The target is an S1 motif domain-containing protein from Actinomycetes.

Target sequence: MDGCAGGPLGVVGPLDGPWLGRAAEGVEVGQRITAEVLSVDAERGRVLLSMAATEHRELWQFLKGLRCGDILSGTVAAIESFGVFVSLDDGPRHPVFPGVGFITFPELSWRRFEDPSEVVEVGRHVSCEFLHFDTWNGEARLSLRALRPDPFAVFAESTDVGQTLRGRVTKLVPFGAFVQVGDGIEGLVHLDELARVPVEAPEQVVRVDDEVSVVVLEIDTQRRRLLLSLRRV

Starting minibinder sequence: MKSKFDEFDEQQEEEEEILDILLEILKILFYYYFKFKRRGKKNSKEFKIIEALIEILEEFILIFFPEYQKIKR

The predicted pose of the binder on its target:
Amino acid sequence: MDGCAGGPLGVVGPLDGPWLGRAAEGVEVGQRITAEVLSVDAERGRVLLSMAATEHRELWQFLKGLRCGDILSGTVAAIESFGVFVSLDDGPRHPVFPGVGFITFPELSWRRFEDPSEVVEVGRHVSCEFLHFDTWNGEARLSLRALRPDPFAVFAESTDVGQTLRGRVTKLVPFGAFVQVGDGIEGLVHLDELARVPVEAPEQVVRVDDEVSVVVLEIDTQRRRLLLSLRRV
Amino acid sequence: MKSKFDEFDEQQEEEEEILDILLEILKILFYYYFKFKRRGKKNSKEFKIIEALIEILEEFILIFFPEYQKIKR
């Protein structure tokens, strides 16, 4: 911090200090530090610094050498309420977390699940795609689902507008009903498409868990949106 | 067109942002949880405070974001 006296202000984030402590904790005004430049914000006159890059040099260099799309293997080390830690087969250990790899719950599967144990378990060996180096936490952010085809893209390639599908009503909202028509594929039936006669609420026509036939109105691959019709069946 | 479907998506995005913030706070609390556990300081006042905060925040998430996939420890 004081190493930038008379120049642009260097900013050290909470985990960009020693990873064993906060940047402000254990650092005093006038203290000399060693840090690596992470980025420069010329508009604000700020330089983002990391002390962890110099104190955990082996880990930092390992993570910095990874590229988006790299395939990494490891063992699930912990499943927590905010995500999954992976102990990588190669590279150094994390000084604090139980694994250098980290998978957020959305990156575990393209399918919804109620419990991460439906997808992975502690001790399981997995292969994941590297997304990016999280310099804040000193982690490799990983995706398990990236190694599987996106089911919406597969559905879009094999399904035509105007096609009739069987589905199950999964959720009712003020503007319509959501209908699952495939594994990992859900579409919306708008109020105007529930019945030929105007309805004020979807409960007037359907209930959750009803099995229905629907017609595909629109498939938007970019937004991953599927519009369906009940009345046109 | 800005449909009712778009309005639903906007509300869901706001709730997901709040949830994401809460999950990052949890990760910070677990950083210190693992730090104390690795050092064998499970009986410390600091560790007990961290455990209490984790428990409170996990219960808050369970109550206000019931569809979030959560593991009870």

All structures and outcomes here are computed predictions, plausible but unconfirmed by any measurement.

Trial 1. F34, in the binder's first helix, rests against target E80, F85, F97 and P98. Does F34N bring about stronger predicted binding than that of the parent, meaning the best design so far?

Result: No, predicted binding weakens sharply, and the starting design stays. The variant cannot be placed reliably on the target. Small, polar asparagine probably cannot cover this largely hydrophobic patch.

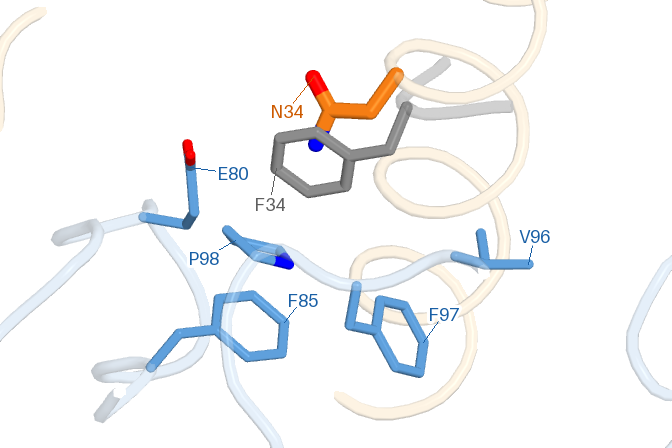
F34N is laid onto the parent's pose near target E80, F85 and F97, with the old side chain gray, the new one orange and target residues blue. These views use one predicted model apiece and draw its polar contacts as dashes; a bond that most other predictions lack is treated as absent in the text.

Trial 2. Binder Y31 touches target L15, W19, L20, V96 and F97, and hydrogen-bonds to the backbone of W19 and L20. Is the interaction likely to be reinforced by Y31M?

Result: No, it is expected to be severely undermined, and the swap is dropped. No dependable binding arrangement emerges, suggesting that flexible methionine, though hydrophobic, is a poor substitute for a flat ring here.

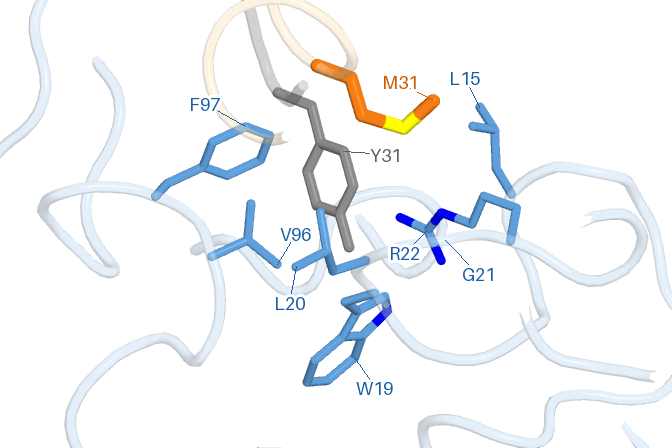
Y31M is shown with target L15, W19, L20, V96 and F97.

Trial 3. Binder F30 lies against target E80 and F82. Does predicted binding get worse or better with F30Q?

Result: Worse, most likely, so F30 stays. The binder's placement becomes uncertain, perhaps because glutamine cannot reproduce the ring-to-ring contact with target F82.

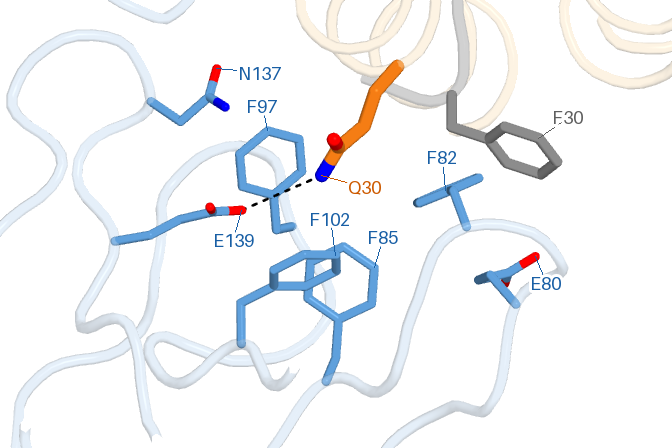
F30Q is shown with target E80, F82, F85 and F97.

Trial 4. K70, in the binder's C-terminal loop, only grazes target S81, E114 and D115. Following K70Y, how does the binder compare with the parent?

Result: It is predicted to bind better and becomes the parent. Y70 nestles against target F105, F113, E114 and P116 and hydrogen-bonds to the F113 backbone. This foothold seems to outweigh the packing lost by binder F30, E58 and I71 on target E80, S81 and P116, respectively.

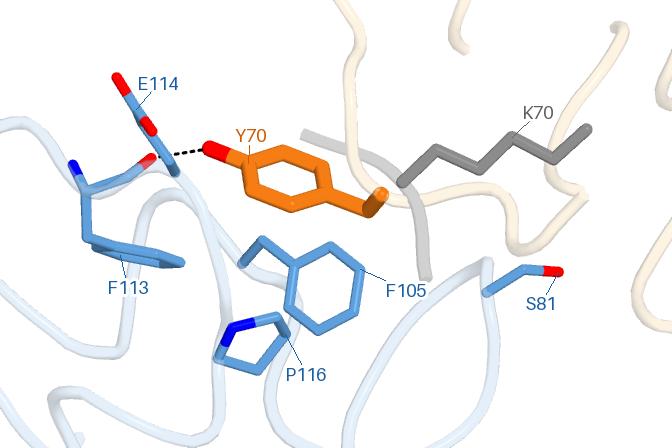
K70Y is shown with target F105, F113, E114 and P116.

Trial 5. Binder K72, in the same loop, has no lasting contact with the target. Does K72N bring about stronger predicted binding?

Result: No, modelled binding weakens, and K72 stays. N72 touches and hydrogen-bonds to target D115, but distant contacts change too. Among them, binder D6 loses its salt bridges to target R223 and R225, while binder D9 gains one to R223. The losses may outweigh the gains.

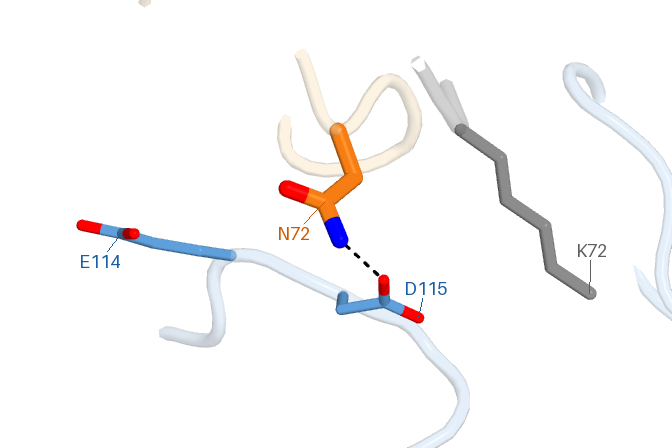
K72N is shown near target E114 and D115, with the parent laid onto the new pose.

Trial 6. Binder F34 still sits against target E80, F85, F97 and P98. Is the interaction likely to be reinforced by F34Y?

Result: Yes, it is predicted to be reinforced, and the swap is kept. Y34 hydrogen-bonds to target E80 and packs against V96, F97 and P98, while binder F30 regains contact with E80. Unlike asparagine, tyrosine apparently keeps the patch covered while offering the nearby carboxylate a partner.

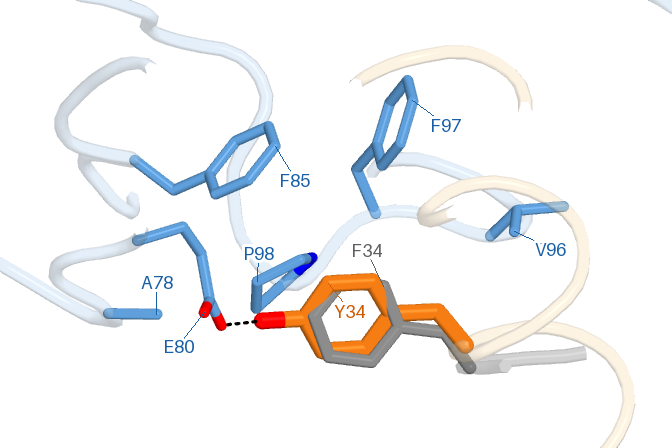
F34Y is shown with target E80, F85, V96, F97 and P98.

Trial 7. F5, early in the binder's first helix, contacts target L188, R225 and L227. Does predicted binding get worse or better with F5L?

Result: Better, most likely, and L5 is carried forward. It keeps target L188 and R225 and trades L227 for F175, while binder Y31 loses contact with target L20 and G21. Compact leucine may fit this site more comfortably, though the contacts do not clearly explain the gain.

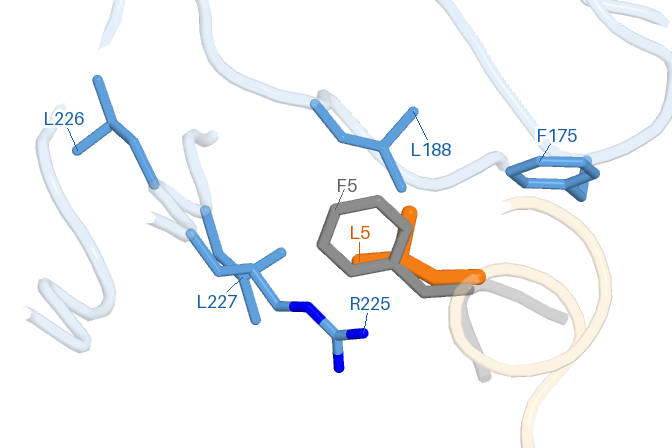
F5L is shown with target F175, L188, R225 and L227.

Trial 8. Binder L23 touches target F82, and binder Y34 meets target E80, V96, F97 and P98. Binder E58, in the second helix, and Y68, in the loop beyond, hydrogen-bond to target S81, with Y68 also touching target F105. Following L23I+Y34Q+E58P+Y68W, how does the binder compare with the parent?

Result: It is predicted to bind far worse, and all four swaps are discarded. No trustworthy pose is found. Losing the ring at 34 and putting proline in a helix are plausible causes, but neither is isolated.

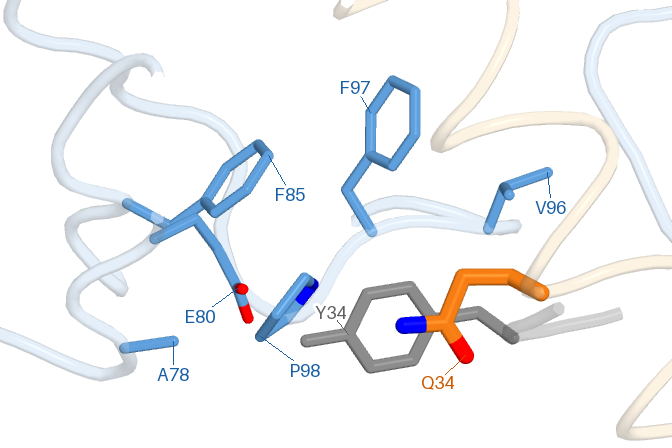
Y34Q is shown with target E80, F85, V96, F97 and P98.

Trial 9. E16, in the binder's first helix, makes no consistent contact with the target. Does E16R bring about stronger predicted binding?

Result: No; computed binding roughly matches that of the parent, which stays. R16 does not engage the target either, which probably explains why reversing the charge matters so little.

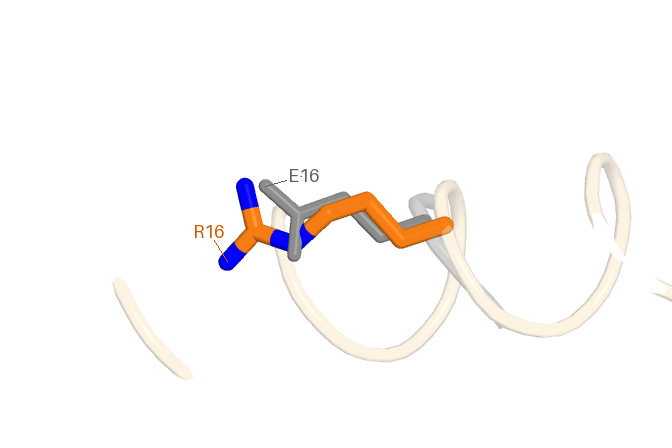
E16R is shown with no target residue close enough to draw.

Trial 10. In the binder's first helix, K4 touches target F175, and F8 touches target F175 and F178. Binder Y31 lies against target L15, V96 and F97, while binder K35 only brushes V96. Is the interaction likely to be reinforced by K4P+F8Y+Y31F+K35P?

Result: Yes, reinforcement is predicted, and all four swaps enter the parent. P4 keeps target F175, and Y8 adds target V173 and a hydrogen bond to K171. F31 meets target W19, V96 and F97, and P35 settles on target L20 and V96. Elsewhere, binder I28 and Y34 gain target W136 and F85, respectively, while binder R38 loses some contacts. Broader nonpolar packing and the new hydrogen bond may offset proline's usual cost in a helix, but no single swap can take the credit.

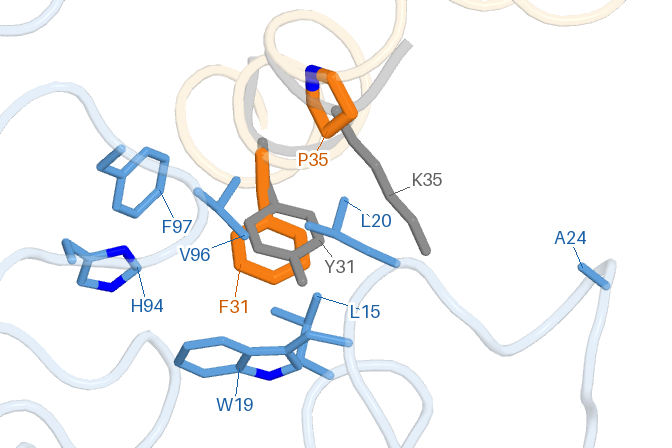
Y31F+K35P is shown with target L15, W19, L20, V96 and F97.

Trial 11. Binder D9 forms a salt bridge with target R225. Does predicted binding get worse or better with D9E?

Result: Most likely neither, so D9 remains. E9 forms the same salt bridge, suggesting that either length of acidic side chain can reach the flexible arginine.

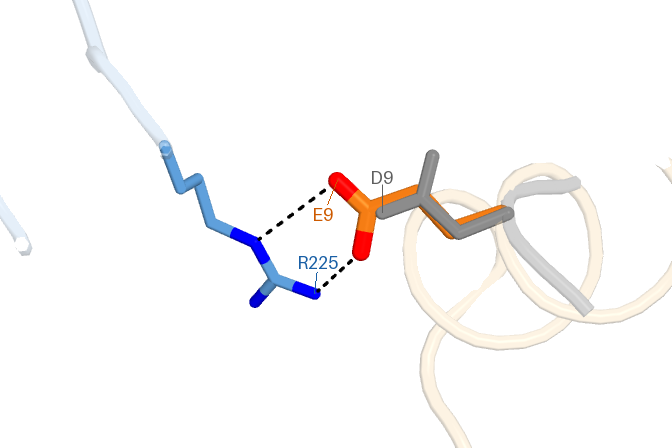
D9E is shown with target R225.

Trial 12. I28, in the binder's first helix, leans on target L15 and W136. Following I28T, how does the binder compare with the parent?

Result: It is expected to bind comparably, and the parent is unchanged. The smaller T28 keeps target L15 but lets go of W136, so that contact seems to contribute little.

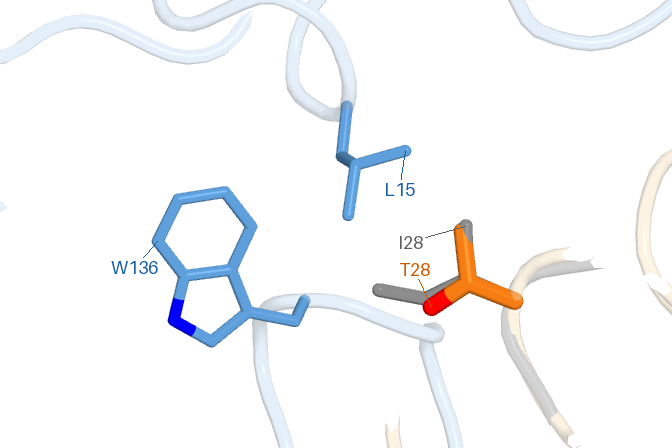
I28T is shown with target L15 and W136.

Trial 13. Binder F30 rests on target E80 and F82. Does F30R bring about stronger predicted binding?

Result: No, modelled binding weakens greatly, and F30 is retained. R30 reaches target F82, F97 and F102 and forms a salt bridge with E139, but sits near the like-charged R141. The pose shifts, and binder P4 and L5 both lose target F175. Charge repulsion may contribute, and together with F30Q this suggests that the site prefers a nonpolar ring.

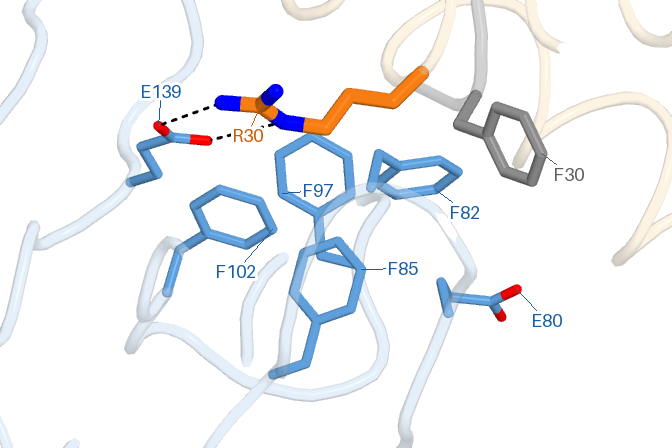
F30R is shown with target E80, F82, F97, F102 and E139.

Trial 14. Binder Y70 contacts target F105, F113, E114 and P116 and hydrogen-bonds to the F113 backbone. Is the interaction likely to be reinforced by Y70F?

Result: No, it is predicted to stay much as it is, and Y70 remains. F70 loses the hydrogen bond but keeps the packing and adds target D115. The ring appears to matter more than the hydroxyl.

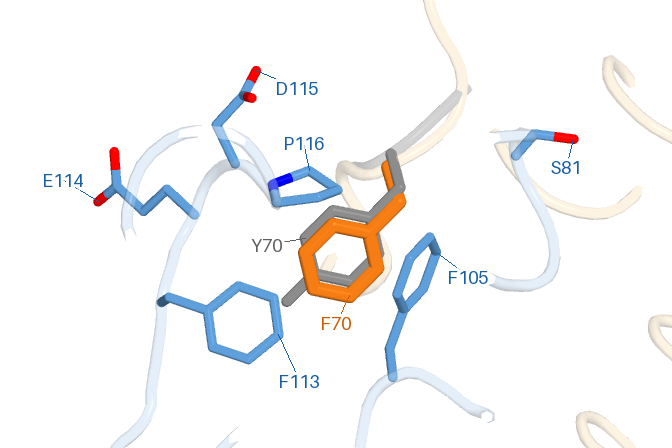
Y70F is shown with target F105, F113, E114, D115 and P116.

Trial 15. Binder Y70 still occupies the patch formed by target F105, F113, E114 and P116. Does predicted binding get worse or better with Y70D?

Result: Worse, most likely, and the swap is dropped. D70 only skims target F113, E114 and D115, and binder K72 loses the salt bridge it makes with D115 in the parent. Aspartate probably suffers both from lacking a ring and from bringing negative charge to an acidic stretch.

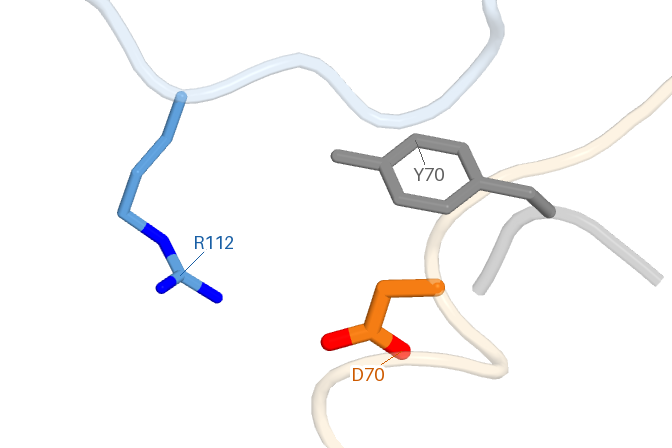
Y70D is shown near target R112, with the parent laid onto the new pose.

The best design overall comes from trial 10. It carries K4P+L5 in place of the original K4 and F5, together with F8Y+Y31F+F34Y+K35P+K70Y, and is predicted to bind far better than the start, with a confidently modelled interface.

Final sequence: MKSPLDEYDEQQEEEEEILDILLEILKILFFYYYPFKRRGKKNSKEFKIIEALIEILEEFILIFFPEYQYIKR

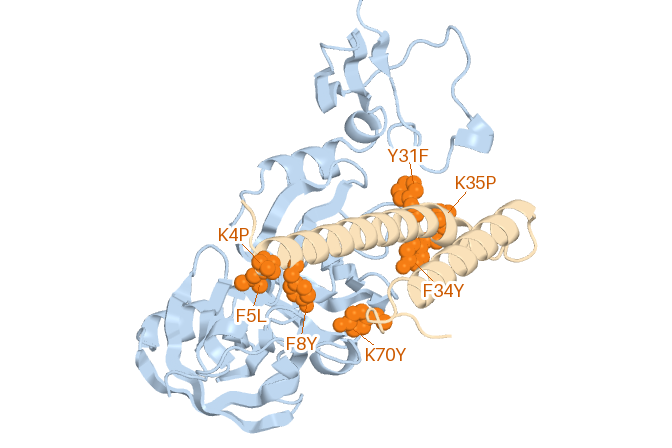
The whole final complex is shown with the target pale blue, the binder pale orange and the side chains that differ from the start as orange spheres.

The predictions favor aromatic rings at binder positions 30, 31 and 34, facing the target's hydrophobic surface around W19, F82, F85, V96 and F97. Tyrosine does best among the residues tried at 34, where it can hydrogen-bond to target E80. Binder K27, never swapped, shares this surface and pairs with target E139.

They also favor a ring, tyrosine or phenylalanine, at binder position 70 against target F105, F113 and P116. Near the binder's N-terminus, leucine is preferred to phenylalanine at 5, beside target F175 and L188, and either acidic residue at 9 pairs with target R225. Binder P4, Y8, F31 and P35 are supported only as a group, while positions 16 and 28 tolerate the swaps tried.

The predictions argue against replacing the rings at 30, 31 and 34 with polar, charged or flexible side chains, and against placing aspartate at 70 near target E114 and D115.